# Tuning a minibinder against a Rho-binding antiterminator

The starting design is an 85-residue minibinder that lays two helices and their connecting loop against its target, the Rho-binding antiterminator from Saccharospirillum sp. All structures and binding outcomes here come from computation, with nothing measured in the lab.

Target sequence: MAAYQILDCDLHDYLEIACMHRYDLLVELLSGEQFNARALTTYTAKGKGEYLVLEADAGQQEVRIDRLLAITPLNPKACFGRVTFKP

Starting binder: MSEEMENLVYLVKKMNEKFEVGNFRRFRSIKRLILNYVRLIERKMRGDPLFRRIKEIAEKHAKGDDRKMNREMVKLLKKYGVLPQ

Predicted starting complex, target first:
């Protein structure tokens, strides 16, 4: 059973779940850029906002979460599909 | 450490990070994730001493004092060598 359900749909929770499981993601940015990367962790910068830390083939990179359009786990047994952060 | 315990420890560490920077909305959100994940993995992990302590602390403070919960979790992880002293 794909039993892991997020009881509250806080969009940030999907980022934490992706990092916890180290999902490989399709990352879509508001700029229109798309790329594959593995979720590593999140952090909150002093007074600057929240970031998703990713591992891509070229190395580690960070994305400010207000720049995210969507994430989609690519793992076959991922517990969620494409999640959008903008209407 | 098992994958399930690594996942649970990740969540506890993240909860503490949100507490330290004063992001209490995210702290409480992660607290709910911890409670849900504990329930999900309990059958597999109930024999693990660290799991039992995390479960006890999380349930004890489920509707209670966030500062106490965070303090107890951090102390526990330091005791088990998962966080530095």
């Amino acid at each position: 059973m794909a039993a892991y359900q997020i009881l509250d749909c806080d969009l940030h929770d999907y980022l934490e779940i992706a990092c916890m499981h180290r999902y490989d993601l399709l990352v879509e940015l508001l700029s229109g850029e798309q790329f594959n990367a593995r979720a590593l962790t999140t952090y909150t910068a002093k007074g600057k906002g929240e970031y998703l830390v990713l591992e891509a083939d070229a190395g580690q990179q960070e994305v400010r979460i207000d720049r995210l359009l969507a994430i989609t786990p690519l793992n076959p047994k991922a517990c969620f599909g494409r999640v959008t952060f903008k209407p | 450490m098992s994958e399930e315990m690594e996942n649970l420890v990740y969540l506890v560490k993240k909860m503490n990070e949100k507490f330290e920077v004063g992001n209490f909305r995210r702290f409480r959100s992660i607290k709910r994730l911890i409670l849900n994940y504990v329930r999900l993995i309990e059958r597999k992990m109930r024999g693990d001493p660290l799991f039992r302590r995390i479960k006890e602390i999380a349930e004890k403070h489920a509707k209670g004092d966030d500062r106490k919960m965070n303090r107890e979790m951090v102390k526990l992880l330091k005791k088990y060598g998962v966080l530095p002293q």

On the binder's first helix, Asn7, Tyr10 and Leu11 gather around target Met20, while Lys14, Lys18 and Val21 follow a target strand from Thr41 to Thr44. In the loop, binder Asn23 hydrogen-bonds to target Glu50. The second helix, including binder Arg26, Ser29, Arg32 and Leu33, faces an acidic stretch around target Asp10 and Asp13.

Each candidate mutates the parent sequence, meaning the best binder so far, and is judged against it.

## 1. Glu6Lys and Asn7Ala

Do Glu6Lys and Asn7Ala leave the binder binding better or worse than the parent sequence?

Result: Better, by prediction. Position 6 makes no lasting target contact either way, and Ala7 rests against target Met20 as Asn7 did. Binder Tyr10 and Tyr37 gain contact with target Thr41 and His21 respectively, while binder Asn23 loses its hydrogen bond to target Glu50 and binder Arg32 its salt bridge to target Asp8. A small, helix-friendly alanine may suit the methionine, but the two mutations' effects can't be separated. Both carry forward.

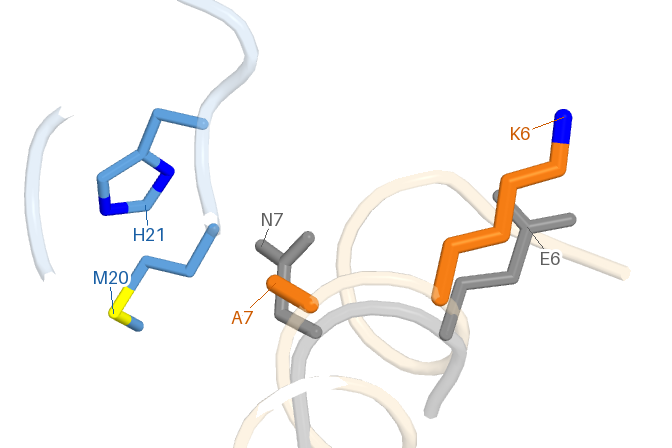
Asn7Ala and Glu6Lys with target Met20 and His21; old side chains are gray, new ones orange and target residues blue. Here and below, any dashes link polar atoms that lie close in one sampled model; the description keeps to bonds found in a majority of the models.

## 2. Leu11Gly and Arg32Leu

Would you keep or drop a candidate with Leu11Gly and Arg32Leu?

Result: Drop it; predicted binding suffers badly, and no reliable pose emerges. Glycine removes the side chain that covered target Met20 and tends to weaken helices. Leucine at 32 replaces an arginine that hydrogen-bonded to the backbone of target Asp8. Either could be responsible.

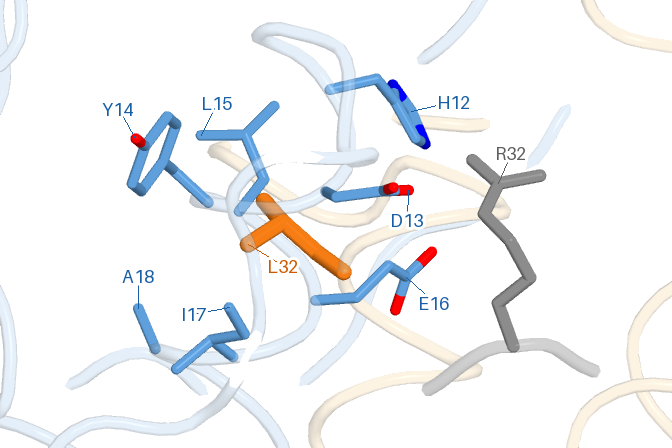
Arg32Leu, overlaid on the parent's pose, with target His12 through Ala18.

## 3. Leu11Gln and Leu40Ile

Would Leu11Gln and Leu40Ile tighten or loosen the grip on the target?

Result: Loosen it sharply, in a prediction that finds no convincing placement. Glutamine brings a polar amide to the greasy contact with target Met20. Isoleucine changes the branching of a second-helix leucine that leaned on target Tyr4. The first looks more disruptive, though the pair can't settle that.

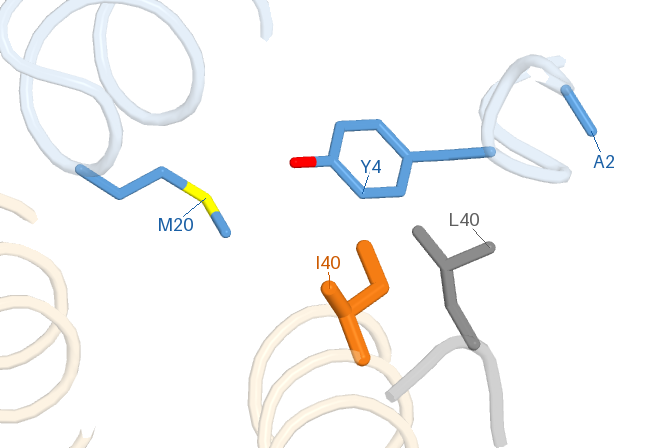
Leu40Ile, overlaid on the parent's pose, with target Ala2, Tyr4 and Met20.

## 4. Tyr10Arg

Is binding better or worse with Tyr10Arg?

Result: Far worse, as modelled. The tyrosine hydrogen-bonded to target Glu16 and nestled against target Cys19, Met20 and Thr41. Arginine trades that for a hydrogen bond to the Met20 backbone and sits beside target Arg22, a like charge. Binder Lys18 also loses its links to target Thr44 and Glu50. Lost ring packing, compounded by repulsion, is a plausible cause.

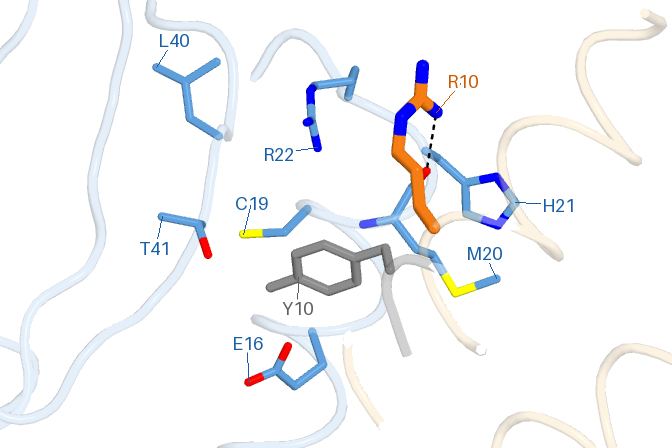
Tyr10Arg with target Glu16, Cys19, Met20, Arg22 and Thr41.

## 5. Ser29Tyr

Should Ser29Tyr be kept or dropped?

Result: Drop it; computed binding falls steeply, with no dependable pose. Serine hydrogen-bonded to target Asp13 from the second helix. Tyrosine also offers a hydroxyl, but at the end of a large ring that probably doesn't fit.

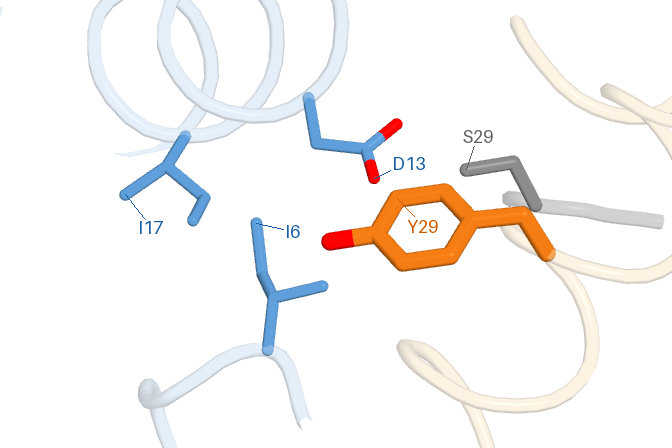
Ser29Tyr with target Ile6, Asp13 and Ile17.

## 6. Ala7Ser and Leu11His

Do Ala7Ser and Leu11His tighten or loosen the grip?

Result: They are predicted to loosen it greatly, leaving the binder's position uncertain. Both original side chains touched target Met20, and both replacements are more polar. That likely spoils the hydrophobic patch, although neither can be singled out.

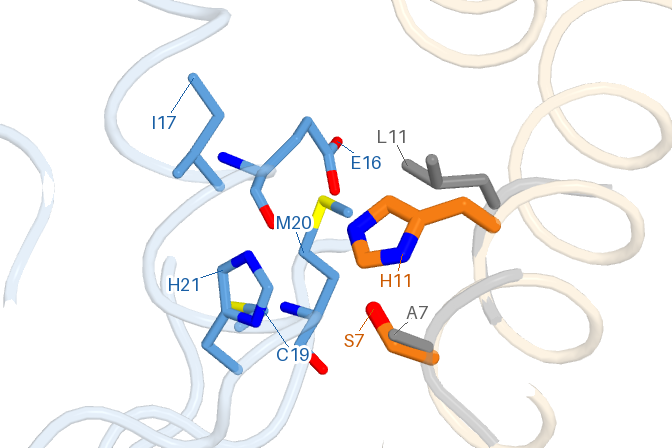
Leu11His and Ala7Ser, overlaid on the parent's pose, with target Glu16, Ile17, Cys19, Met20 and His21.

## 7. Tyr10Leu

Does the Tyr10Leu candidate bind better or worse than the parent sequence?

Result: Much worse in the prediction, which yields no trustworthy pose. Leucine is hydrophobic, but it can't hydrogen-bond to target Glu16 and lacks the flat ring that lay against target Cys19, Met20 and Thr41. Since arginine also fared poorly, the site seems to favor tyrosine's combination of ring and hydroxyl.

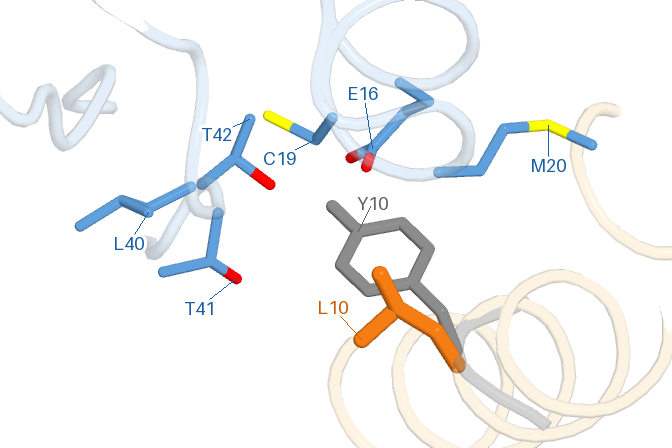
Tyr10Leu, overlaid on the parent's pose, with target Glu16, Cys19, Met20 and Thr41.

## 8. Ile30Val

Would you keep the Ile30Val candidate or drop it?

Result: Keep it; predicted binding improves. Isoleucine, on the second helix, only grazed target Glu16, and the shorter valine has no persistent target contact. Binder Lys18 switches its salt bridge from target Glu50 to Glu16, and binder Arg26 settles against Glu50. The benefit may be indirect, as the contacts at position 30 don't explain it. Val30 joins the parent sequence.

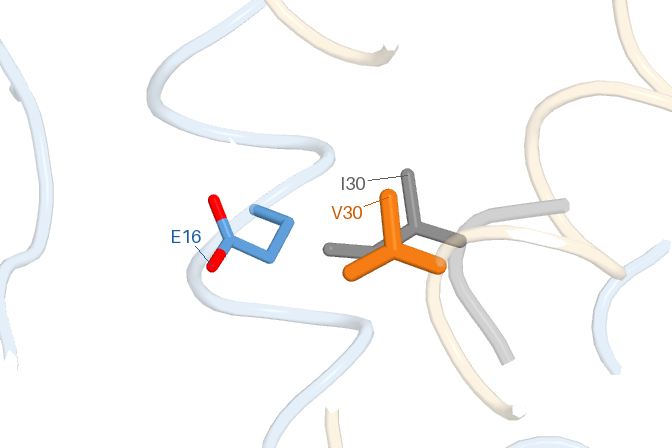
Ile30Val with target Glu16.

## 9. Leu33Asn

Would Leu33Asn tighten or loosen the hold on the target?

Result: Loosen it considerably, by prediction. Leucine fitted against target Asp13 and Ile17, whereas asparagine merely brushes Asp13. The two are similar in size, but a polar amide is presumably a poor partner for that isoleucine.

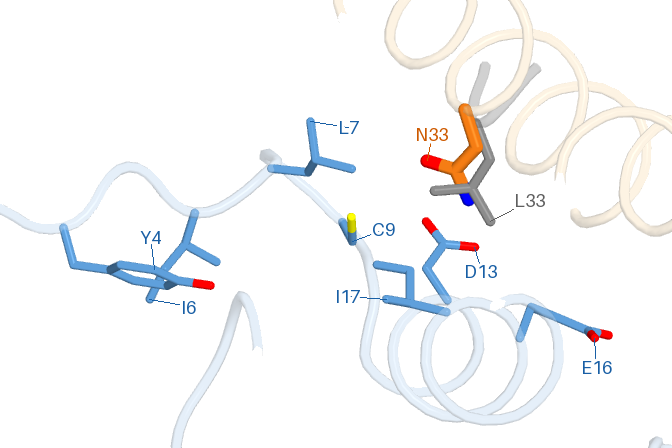
Leu33Asn with target residues including Asp13, Glu16 and Ile17.

## 10. Asn23Asp

With Asn23Asp, does the binder hold the target better or worse than the parent sequence does?

Result: Neither; modelled binding looks about equal. In this parent the loop asparagine hydrogen-bonds to target Glu50. Aspartate puts a like charge there instead, and binder Lys18 loses its salt bridge to target Glu16. The contacts don't explain why this costs so little. The parent sequence keeps Asn23.

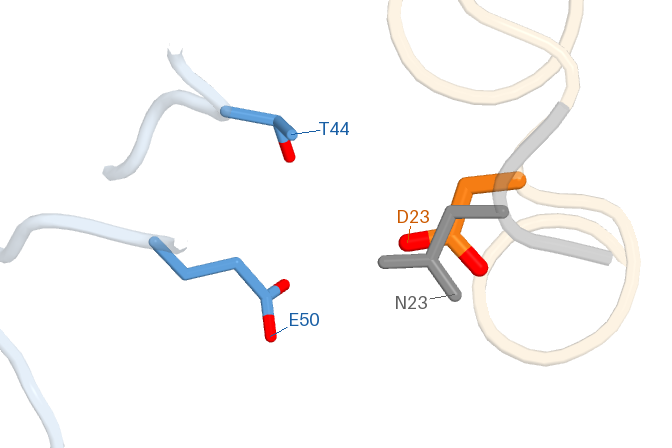
Asn23Asp with target Thr44 and Glu50.

## 11. Ser29Tyr with Val30 in place

Now that the parent carries Val30, would you keep or drop Ser29Tyr?

Result: Drop it; predicted binding again suffers heavily, without a settled pose. Shortening the neighboring residue apparently makes no room for a ring where serine bonded to target Asp13.

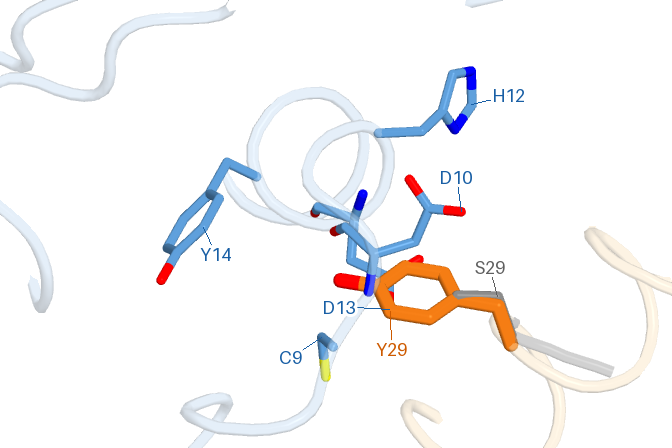
Ser29Tyr, overlaid on the parent's pose, with target Asp10, His12 and Asp13.

## 12. Tyr10Leu with Val30 in place

On this same parent, would Tyr10Leu tighten or loosen the grip?

Result: Loosen it drastically, with the prediction again unable to place the binder reliably. The repeat strengthens the case that tyrosine's bond to target Glu16, its broad packing, or both are hard to replace.

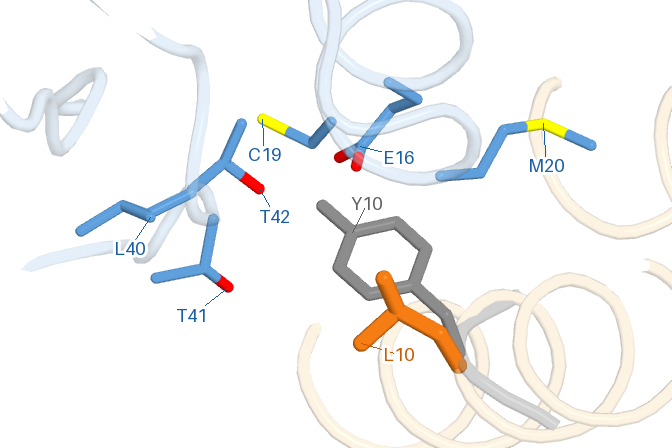
Tyr10Leu, overlaid on the parent's pose, with target Glu16, Cys19, Met20 and Thr41.

## 13. Ala7Leu and Lys14Gln

Does a candidate with Ala7Leu and Lys14Gln bind better or worse than the parent sequence?

Result: Far worse, as computed. Leu7 reaches target His21 as well as Met20, while binder Tyr37 loses its own contact with His21. Gln14 keeps lysine's hydrogen bonds to target Thr41 and the Thr42 backbone, and adds bonds to target Glu16 and the Thr42 side chain. Binder Glu17 also meets target Tyr43 and Thr44. Crowding by leucine is a possibility, but this pair alone can't assign blame.

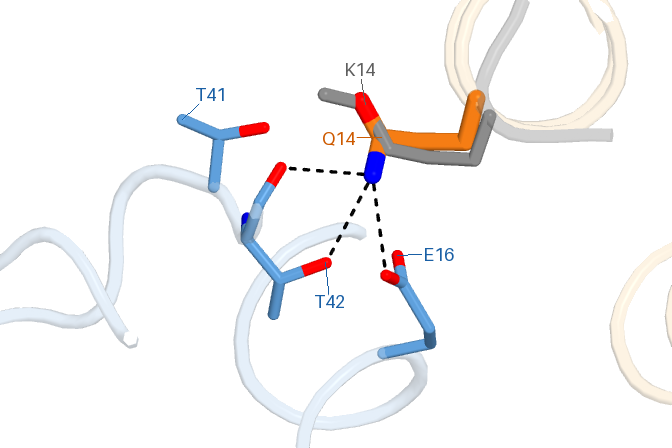
Lys14Gln with target Glu16, Thr41 and Thr42.

## 14. Leu33Phe

Is Leu33Phe one to keep or to drop?

Result: Drop it; binding is expected to suffer severely, and no clear pose is found. Phenylalanine is hydrophobic, but its rigid ring may be too bulky for leucine's place against target Asp13 and Ile17. Together with the asparagine result, this suggests that shape and polarity both matter.

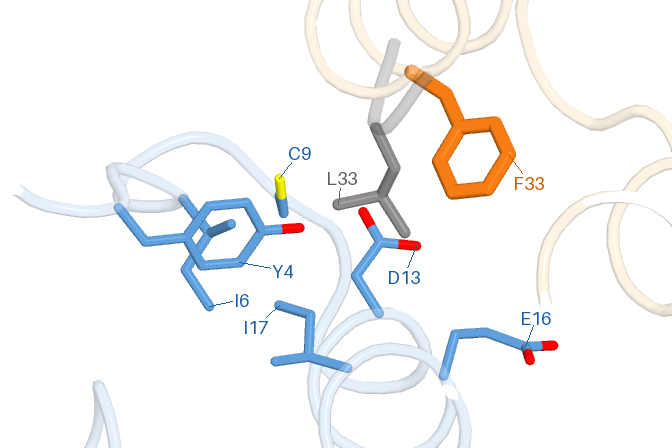
Leu33Phe, overlaid on the parent's pose, with target residues including Asp13, Glu16 and Ile17.

## 15. Leu11Thr

Would Leu11Thr tighten or loosen the grip?

Result: Loosen it a great deal, by prediction, leaving no credible pose. Threonine is shorter, more polar and less suited to a helix than the leucine that covered target Met20. Changing position 11 alone is enough for a large loss, which makes it a likely contributor in the glycine, glutamine and histidine pairs too.

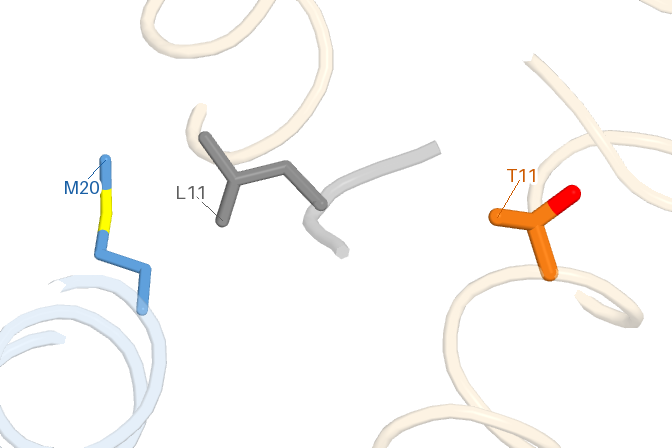
Leu11Thr, overlaid on the parent's pose, with target Met20.

## 16. Arg26Val

Does Arg26Val leave the binder binding better or worse?

Result: Worse, as modelled. Arginine formed salt bridges with target Asp10 and Glu50 and lay against target His12. Valine retains only the His12 contact, and binder Lys18 swings from target Glu16 back to Glu50. This acidic spot appears to reward a long, positively charged side chain.

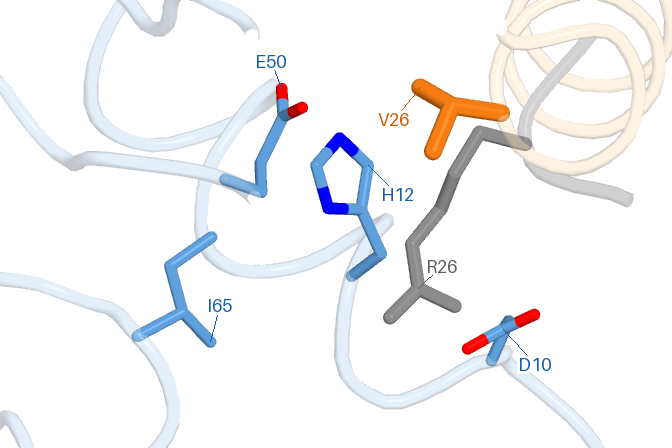
Arg26Val with target Asp10, His12, Glu50 and Ile65.

## 17. Lys14Gln

Would you keep or drop Lys14Gln on its own?

Result: Keep it; predicted binding improves. Lysine hydrogen-bonded to target Thr41 and the Thr42 backbone. Glutamine preserves those bonds and adds others to target Glu16 and the Thr42 side chain, probably helped by an amide that can both donate and accept. Binder Glu17 also comes to rest on target Tyr43 and bonds to the target's Thr44 backbone.

This candidate differs from candidate 13 only at position 7, so Ala7Leu accounts for that earlier loss. Gln14 joins the parent sequence.

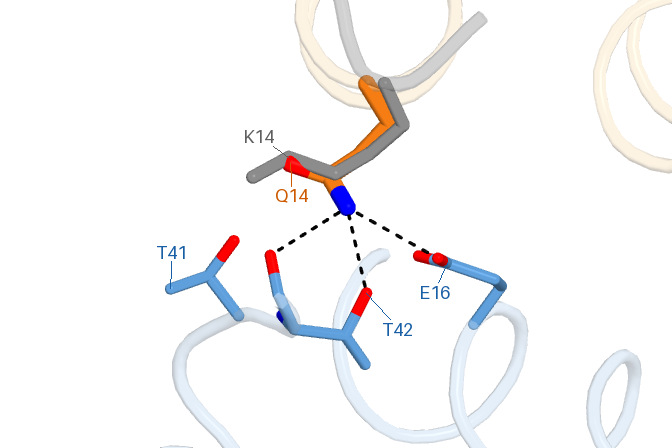
Lys14Gln with target Glu16, Thr41 and Thr42.

## 18. Asn23Ile and Tyr37Glu

Do Asn23Ile and Tyr37Glu tighten or loosen the hold?

Result: They loosen it markedly in the prediction, and the pose becomes unreliable. Isoleucine can't reproduce the loop asparagine's hydrogen bonds to target Thr44 and Glu50. Glutamate puts a charge where a second-helix ring lay on target Met20 and His21. Position 23 tolerated aspartate, which casts some suspicion on Tyr37Glu, but isoleucine is a very different replacement.

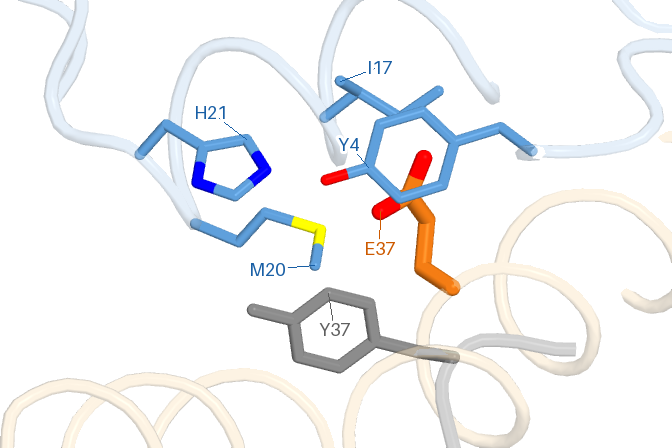
Tyr37Glu, overlaid on the parent's pose, with target Tyr4, Ile17, Met20 and His21.

## 19. Arg32Asn

Is binding better or worse with Arg32Asn?

Result: Neither; computed binding is about the same. Arginine's salt bridges to target Asp10 and Asp13 disappear, and asparagine finds no stable partner. Binder Arg25 picks up a salt bridge to Asp10, which may compensate. The parent sequence keeps Arg32.

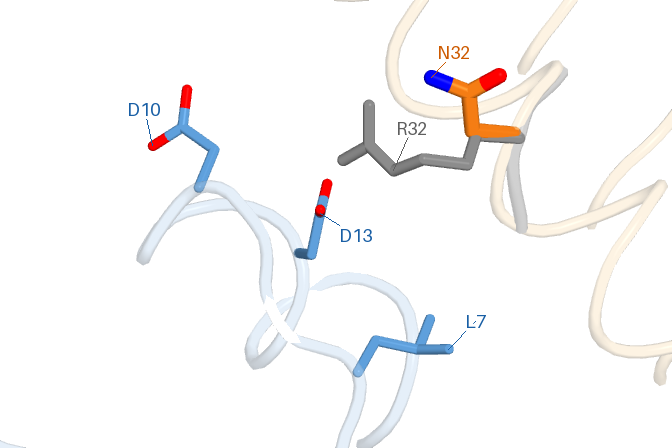
Arg32Asn with target Leu7, Asp10 and Asp13.

## What this target wants

The best design is candidate 17, which carries Glu6Lys, Asn7Ala, Lys14Gln and Ile30Val. It is predicted to bind far better than the starting design, with a confidently modelled interface.

Final binder: MSEEMKALVYLVKQMNEKFEVGNFRRFRSVKRLILNYVRLIERKMRGDPLFRRIKEIAEKHAKGDDRKMNREMVKLLKKYGVLPQ

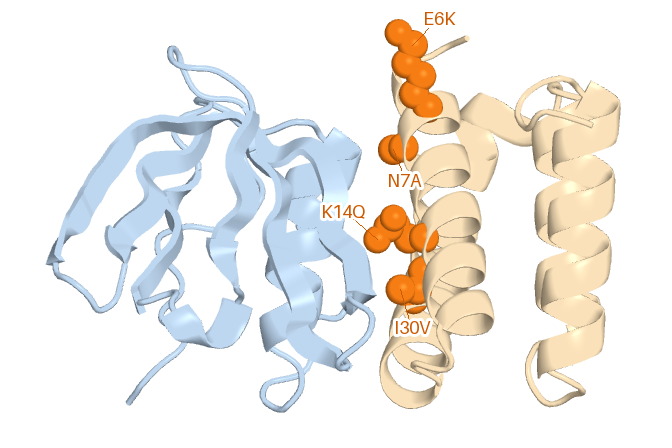
The final complex, with the target pale blue, the binder pale orange and side chains that differ from the start as orange spheres.

The predictions favor a close hydrophobic fit around target Met20. On the binder, that means small alanine at 7, leucine at 11 and tyrosine at 10, whose hydroxyl also reaches target Glu16. Binder Tyr37 completes the patch, though it was never changed alone. Binder position 33 favors leucine against target Ile17.

Among the polar contacts, the predictions favor glutamine at binder position 14, linking target Glu16 to Thr41 and Thr42, and arginine at 26, spanning target Asp10 and Glu50. Position 29 favors a small serine, which bonds to target Asp10 in the final model, and valine is preferred to isoleucine just off the interface at 30. Binder positions 23 and 32 look more forgiving, accepting aspartate and asparagine respectively.

The changes to avoid, on these predictions, are extra bulk at binder positions 7, 29 and 33, polar replacements at 11 and 33, and the loss of Tyr10 or Arg26.